Client: My target is an anti-anti-sigma factor from Gammaproteobacteria, with this sequence: MRIRATEPFESADKSDKTPRENVMSHTALKLNLDGELSIREISTLHARLMDARTSEEPVTLDGEHVVRVDTPGLQLLASFVSERASCGRQTSWSAASAALRDGARLLGLESLLALDSLQTDSETH

The starting design is a 92-residue minibinder: SKKSFIKESKKILKKSSKIFKQQYKLIKGIKKGTKSEKDLKKPRKKLQKLIKKNAKNIKKVYDGVANSPDLYEKAKEILGEPGIIEFSPENN

Predicted starting complex, target first:
């Protein structure tokens, strides 16, 4: 029985069982937002947000690449964050573009969108 | 069922119209340049409260729009132009 190669495969099998088991799928959910968050693309934004709306895990929004946003886009984002917050669910931002920050600031929606910490850091520059 | 969906969507859109009108008033005031940051505190707070109060209705509006392209065009007609303002590098 010369199948000793099976023993090295056993160690590879063990690496498969290390603690990556679904922790990432349930501990934090990251949403990379498209470049345009507008009425024109509202169906796409809506679909992305619906996937995460009822998640009990924290959701992190990445708005680094947003170059265009309009008032419907901000409305939908704000309602998503606000509804999750009313249920005790955490939503935060890893990044936000100038277009997104400017729109939120002009309308006074920074706190409702959970952008406060990012906006504060931006202003010190 | 389709007729009932359209009727319910119209009701939800009318509830959202206050939000769009408040957004328009706020942006128009900012663009005129006649309002200070102090003058903008209350209007901004009002908008925040309207969105929080109507978060479920806002979701239902965009659920309807996502599921029915015809409703998207009707939503634009019902909501009007007052609330749709774009923020982009060209406008910044």
């Amino acid at each position: 029985m010369r199948i000793r190669a099976t023993e090295p495969f056993e160690s590879a099998d063990k690496s498969d069982k290390t603690p990556r088991e679904n922790v990432m799928s349930h501990t934090a959910l990251k949403l990379n937002l498209d470049g345009e968050l507008s009425i024109r693309e509202i169906s796409t934004l809506h679909a992305r947000l619906m996937d995460a709306r009822t998640s009990e895990e924290p959701v992190t929004l990445d708005g680094e690449h947003v170059v265009r946003v309009d008032t419907p886009g901000l409305q939908l984002l704000a309602s998503f964050v606000s509804e999750r917050a009313s249920c005790g669910r955490q939503t935060s931002w890893s990044a936000a573009s100038a277009a997104l920050r400017d729109g939120a600031r002009l309308l006074g929606l920074e706190s409702l969108l959970a952008l406060d910490s990012l906006q504060t850091d931006s202003e010190t520059h | 069922s389709k007729k009932s969906f359209i009727k319910e969507s119209k009701k939800i859109l009318k509830k959202s119209s206050k939000i769009f009108k408040q957004q328009y008033k706020l942006i128009k005031g900012i663009k005129k340049g006649t309002k200070s940051e102090k003058d903008l505190k209350k209007p901004r707070k009002k908008l925040q409260k309207l969105i929080k109060k109507n978060a479920k209705n806002i979701k239902k509006v965009y659920d309807g729009v996502a599921n029915s392209p015809d409703l998207y065009e009707k939503a634009k007609e019902i909501l009007g132009e007052p609330g749709i303002i774009e923020f982009s590098p060209e406008n910044n």

How does it sit on the target?

Consultant: Every structure here, and every gain, loss or tie, is computed rather than measured. The binder's second helix runs along the target, from the patch around target Leu107 and Leu112 to target Ile42 and His46. Its first helix lies against target Gln75 and Leu107, and its tail loop pairs with the backbone of target Val69 and Thr71.

Client: What does the first trial, E37D in the second helix, do?

Consultant: It ranks about level with the start, which remains the running best. Binder Glu37 forms a salt bridge with target Arg105, while aspartate, one carbon shorter, finds no lasting partner. That bridge seems to contribute little here.

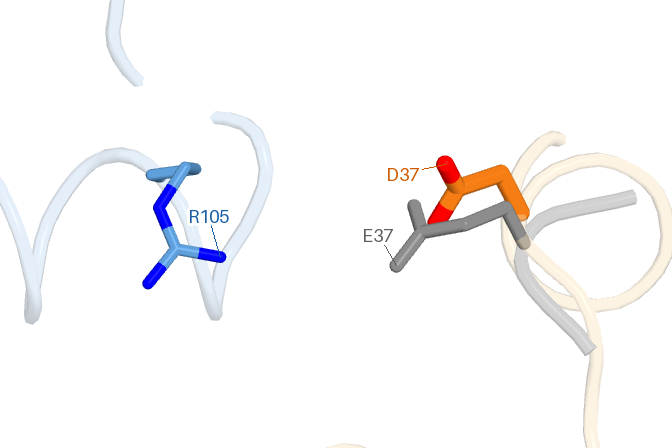
E37D beside target Arg105, with the old side chain gray, the new one orange and the target's residues blue. Here and below, any dashes link polar atoms that lie close in one sampled model; a bond that most other predictions lack is treated as absent in the text.

Client: And R44M, further along that helix?

Consultant: It is a far poorer predicted binder and is dropped. Binder Arg44 hydrogen-bonds to the backbone of target Arg105 and Leu106 and rests against target Leu107 and Gly108. Methionine's side chain cannot donate such bonds, a plausible cause, though the variant cannot be placed reliably on the target.

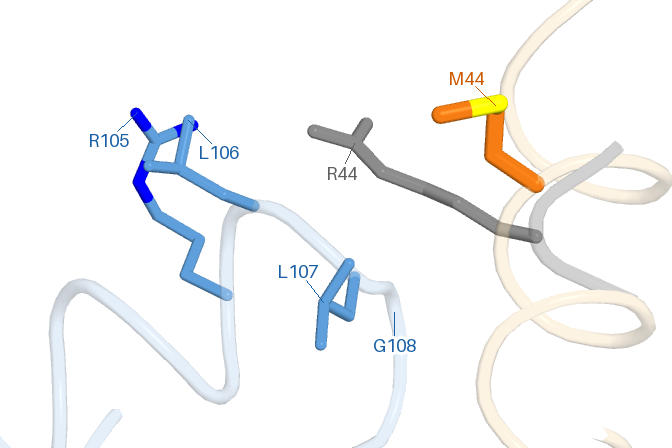
R44M laid onto the earlier design's pose, with target Arg105, Leu106, Leu107 and Gly108.

Client: How about K56R, also in the second helix?

Consultant: It ranks far worse, so lysine stays. Binder Lys56 only grazes target Glu83, and arginine keeps the positive charge. The variant has no dependable modelled position, and the contacts do not explain the drop.

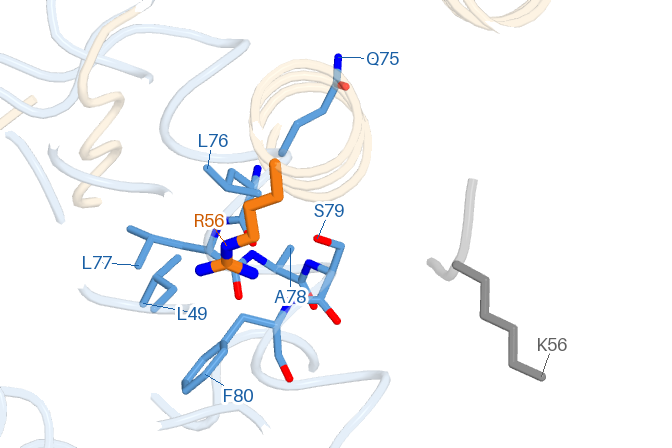
K56R laid onto the earlier design's pose, with target Leu49 and Gln75 through Phe80.

Client: What happens with F20A in the first helix?

Consultant: It is predicted to impair binding severely, and the start stands. Binder Phe20 lies against target Pro72 and Gln75. Alanine probably leaves that surface uncovered, although how this variant would sit is uncertain.

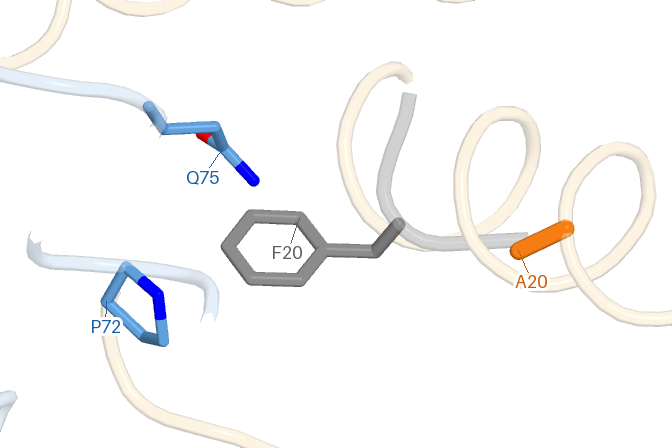
F20A laid onto the earlier design's pose, with target Pro72 and Gln75.

Client: And K59F, in the second helix?

Consultant: This is a better predicted binder and becomes the running best. Binder Lys59 touches target Met50 and Arg53, putting two positive charges close together. Phenylalanine keeps both neighbours and adds target His46, Leu49, Leu76, Ser79 and Phe80, with a backbone hydrogen bond to that histidine. The gain probably comes from filling a largely hydrophobic pocket and removing the repulsion.

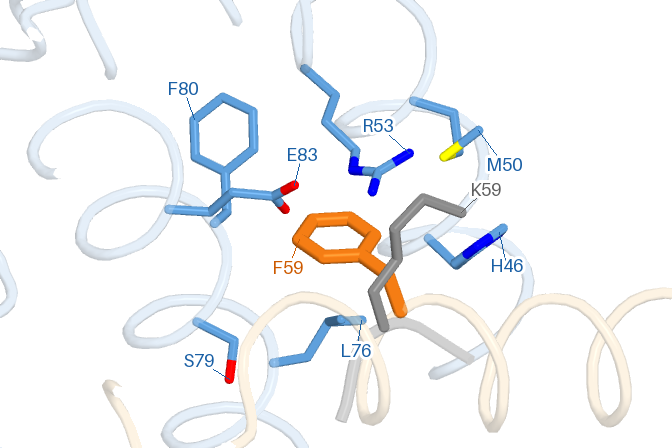
K59F among target His46, Met50, Arg53, Leu76 and Phe80.

Client: With Phe59 in place, what does F20K do?

Consultant: It ranks worse than the running best and is set aside. The binder's ring contacts with target Pro72 and Gln75 disappear, and lysine makes no stable ones in return. Together with the alanine result, this suggests that the position needs nonpolar bulk.

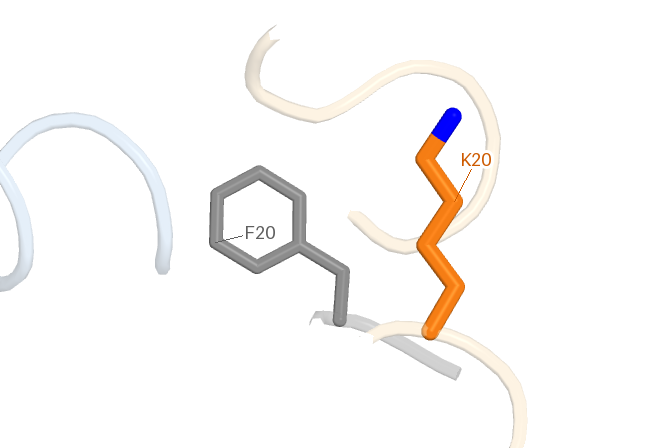
F20K, with the old binder laid onto the new pose and no target residue near enough to draw.

Client: What about A55E, midway along the second helix?

Consultant: Predicted binding is essentially unchanged, so alanine stays. Binder Ala55 touches target Ser79, while glutamate also hydrogen-bonds to target Ser82, Ser86 and the backbone of Glu83. The cost of drawing a charge out of water, next to another acid, may cancel those bonds.

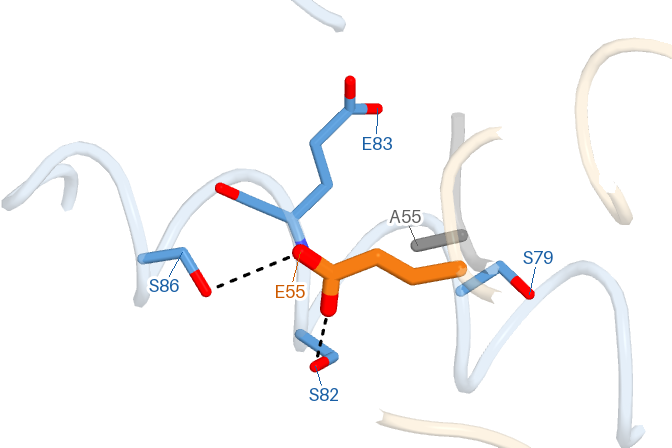
A55E with target Ser79, Ser82, Glu83 and Ser86.

Client: How does Y72F fare in the third helix?

Consultant: It ties with the running best and is not kept. Binder Tyr72 only brushes target Ile39 and Arg40 in this design, and phenylalanine still brushes the isoleucine. The hydroxyl appears dispensable at this edge.

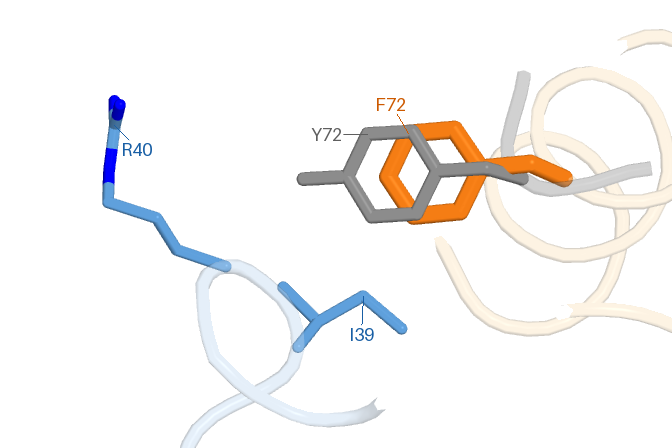
Y72F near target Ile39 and Arg40.

Client: And D63E, late in the second helix?

Consultant: The mutation is predicted to improve binding, and it joins K59F in the running best. Binder Asp63 scarcely reaches target His46, whereas glutamate settles against it. The extra carbon seems to supply the needed reach while preserving the charge.

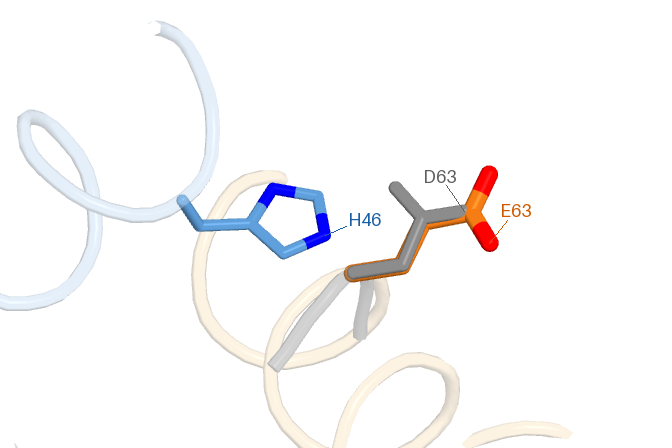
D63E beside target His46.

Client: What does F59L do to that design?

Consultant: It ranks about the same, and Phe59 is retained. The binder's ring contacts target His46, Leu49, Met50, Arg53, Leu76 and Phe80, while leucine leans toward target Ser79, Phe80 and Glu83. Since both serve, replacing lysine with a sizeable hydrophobic residue may matter more than the ring's particular contacts.

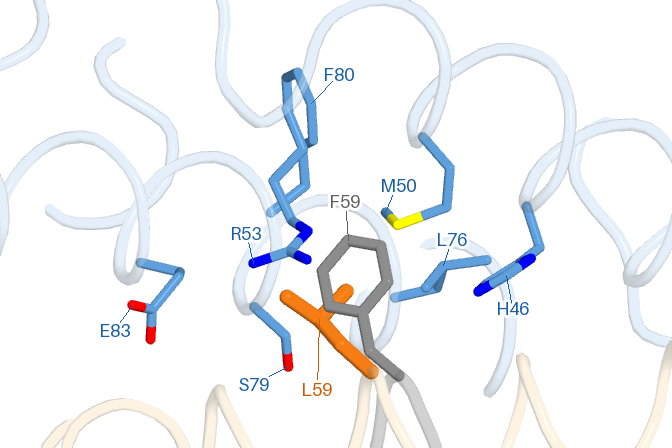
F59L among target His46, Met50, Arg53, Ser79, Phe80 and Glu83.

Client: What of L79N, toward the end of the third helix?

Consultant: The prediction is neutral, so leucine remains. Binder Leu79 makes only glancing contact with target Pro72, and asparagine instead hydrogen-bonds to target Gln75. Trading marginal packing for a polar bond that competes with water may come out even.

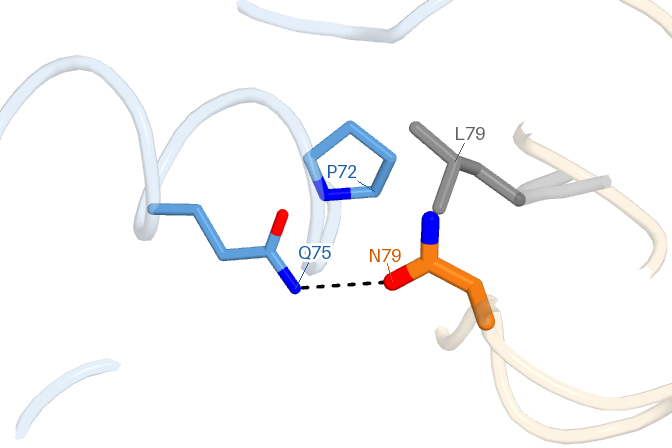
L79N with target Pro72 and Gln75.

Client: And F87L, in the tail loop?

Consultant: It is an equally good predicted binder and is not adopted. In the running best's model, binder Phe87 only skims target Val67, Arg68, Val69 and Ala99. Leucine pairs with the backbone of target Val69 and nestles among target Leu74, Gly103 and Leu107. Phenylalanine sits much that way in the starting design, so the difference may reflect a mobile tail.

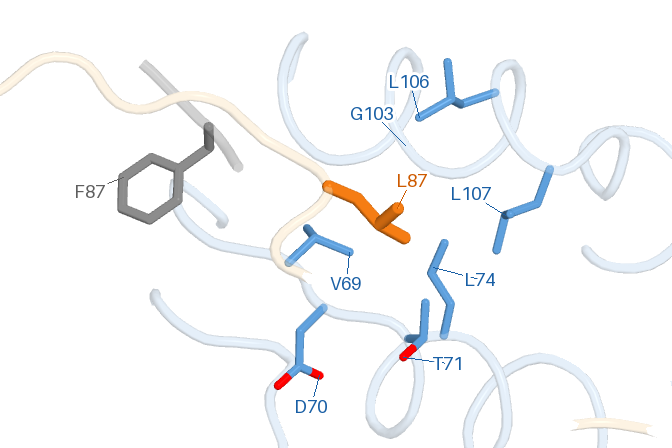
F87L, with the old binder laid onto the new pose, near target Val69, Thr71, Leu74, Gly103 and Leu107.

Client: Back in the second helix, how does Y62N do?

Consultant: It ranks worse, so tyrosine stays. Binder Tyr62 spans target Ile42, Pro72 and Leu76 and hydrogen-bonds to target Gln75. Asparagine touches target His46 and Leu76 but gives up the rest, probably because it is too short.

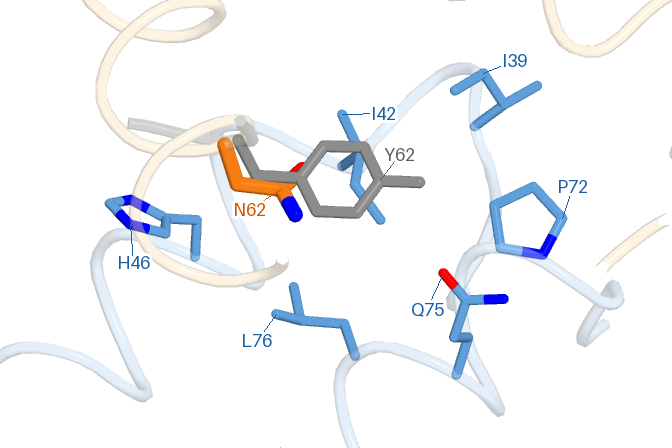
Y62N among target Ile42, His46, Pro72, Gln75 and Leu76.

Client: And Y62S?

Consultant: That is also a poorer predicted binder than the running best. Serine likewise contacts target His46 and Leu76, losing the tyrosine's other partners. Binder Val65 picks up target Ile42, but a hydroxyl so near the backbone apparently cannot stand in for one carried on a ring.

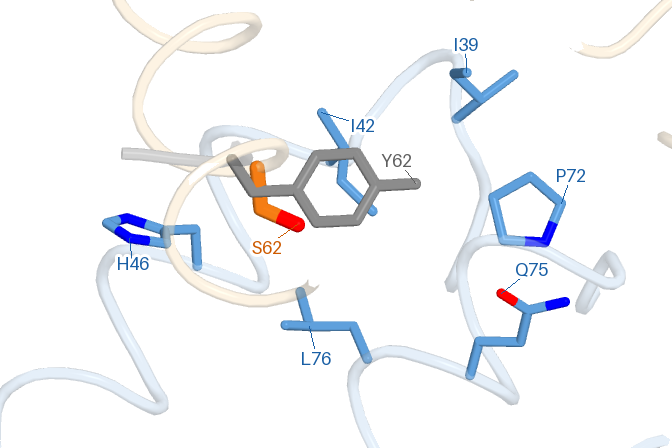
Y62S with target Ile42, His46, Pro72, Gln75 and Leu76.

Client: What about Y62V?

Consultant: Valine is predicted to impair binding too, leaving Tyr62 in the binder. It preserves packing with target Ile42 and Leu76 but misses target Pro72 and Gln75. All three replacements lose those last two contacts, which suggests that hydrophobicity without reach is insufficient.

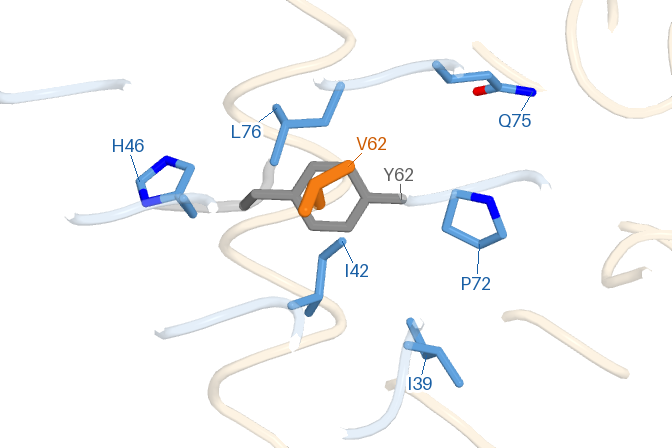
Y62V beside target Ile42, His46, Pro72, Gln75 and Leu76.

Client: How does N91K, near the tail's tip, compare?

Consultant: It ranks level, and the running best is unchanged. Neither asparagine nor lysine holds a persistent contact with the target, so the added charge probably stays in solvent.

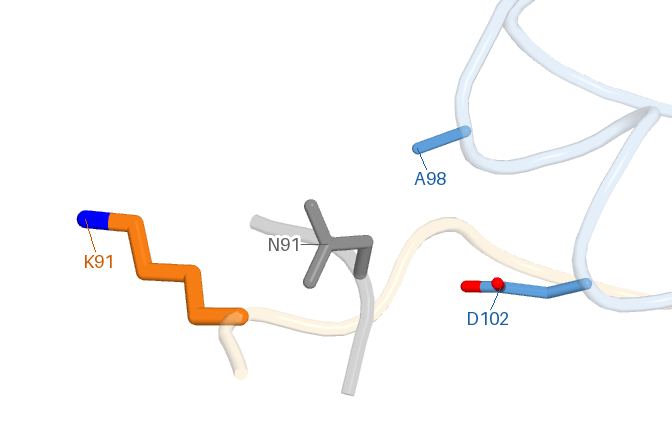
N91K with target Ala98 and Asp102.

Client: And G83Q, earlier in that loop?

Consultant: Predicted binding hardly moves, and glycine is kept. Binder residue 83 hydrogen-bonds to target Thr71 through its backbone in both versions, which may explain why adding a side chain matters so little.

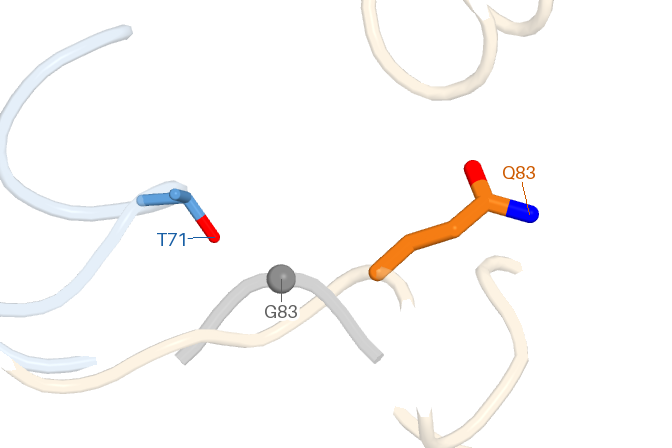
G83Q beside target Thr71.

Client: What does R44Q do in the second helix?

Consultant: It ranks far better and becomes the running best. Binder Arg44 here bonds to the backbone of target Leu106. Glutamine bonds to the backbone of both target Arg105 and Leu106, and still rests against target Leu107 and Gly108. Unlike methionine it can donate hydrogen bonds, and unlike arginine it brings no positive charge toward target Arg105, which could explain both mutations at this position. The first helix also changes contacts, with binder Ser16 replacing binder Gln23 as a hydrogen-bond partner of target Gln75, so the cause may not be wholly local.

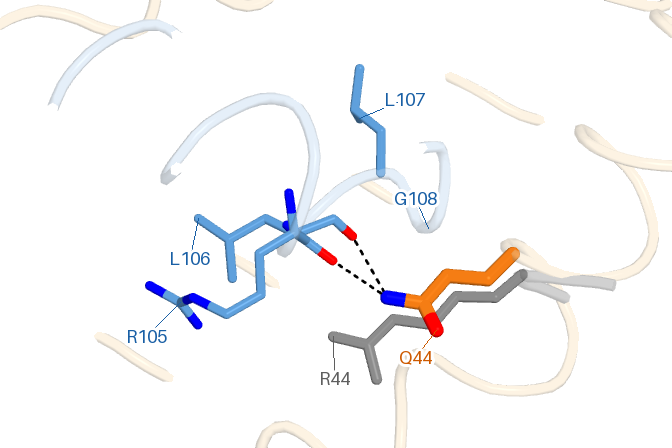
R44Q with target Arg105, Leu106, Leu107 and Gly108.

Client: Which design is best overall?

Consultant: The one carrying R44Q, K59F and D63E. It is a far better predicted binder than the start, and its interface is modelled with confidence. Its sequence is: SKKSFIKESKKILKKSSKIFKQQYKLIKGIKKGTKSEKDLKKPQKKLQKLIKKNAKNIFKVYEGVANSPDLYEKAKEILGEPGIIEFSPENN

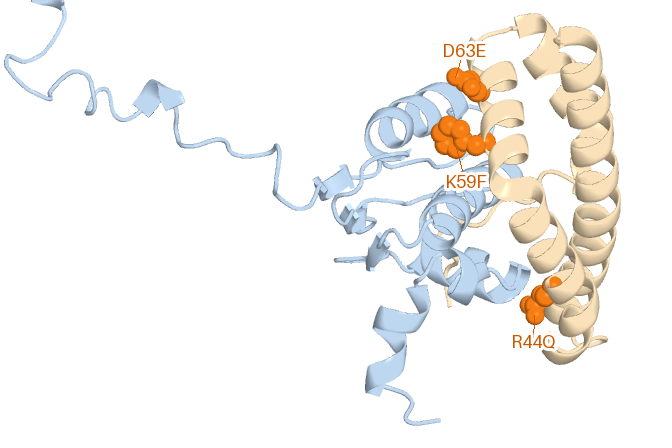
The whole final complex, with the target pale blue, the binder pale orange and the side chains that differ from the start as orange spheres.

Client: So what does this target want from a binder?

Consultant: The predictions favor a long helix that matches each patch it crosses. At binder position 44 they prefer a neutral hydrogen-bond donor, glutamine, facing the backbone of target Arg105 and Leu106. At binder position 59 they favor phenylalanine or leucine near target Phe80. Position 62 does best with tyrosine, which reaches target Pro72 and Gln75, and position 63 with glutamate against target His46. On the first helix, binder Phe20 supplies nonpolar bulk over target Gln75.

Around these, the best model has binder Leu47 and Ile51 against target Leu109, and the tail pairing with the backbone of target Val69 and Thr71, though no trial directly tests how much those contacts matter.

The predictions argue against positive charge facing target Arg53 or Arg105, methionine at binder position 44, small residues at 62, and alanine or lysine at 20. They also disfavor arginine at binder position 56, for unclear reasons. Extra hydrogen bonds from binder positions 55 and 79 bring no predicted gain, so a new contact alone is weak grounds for keeping a mutation.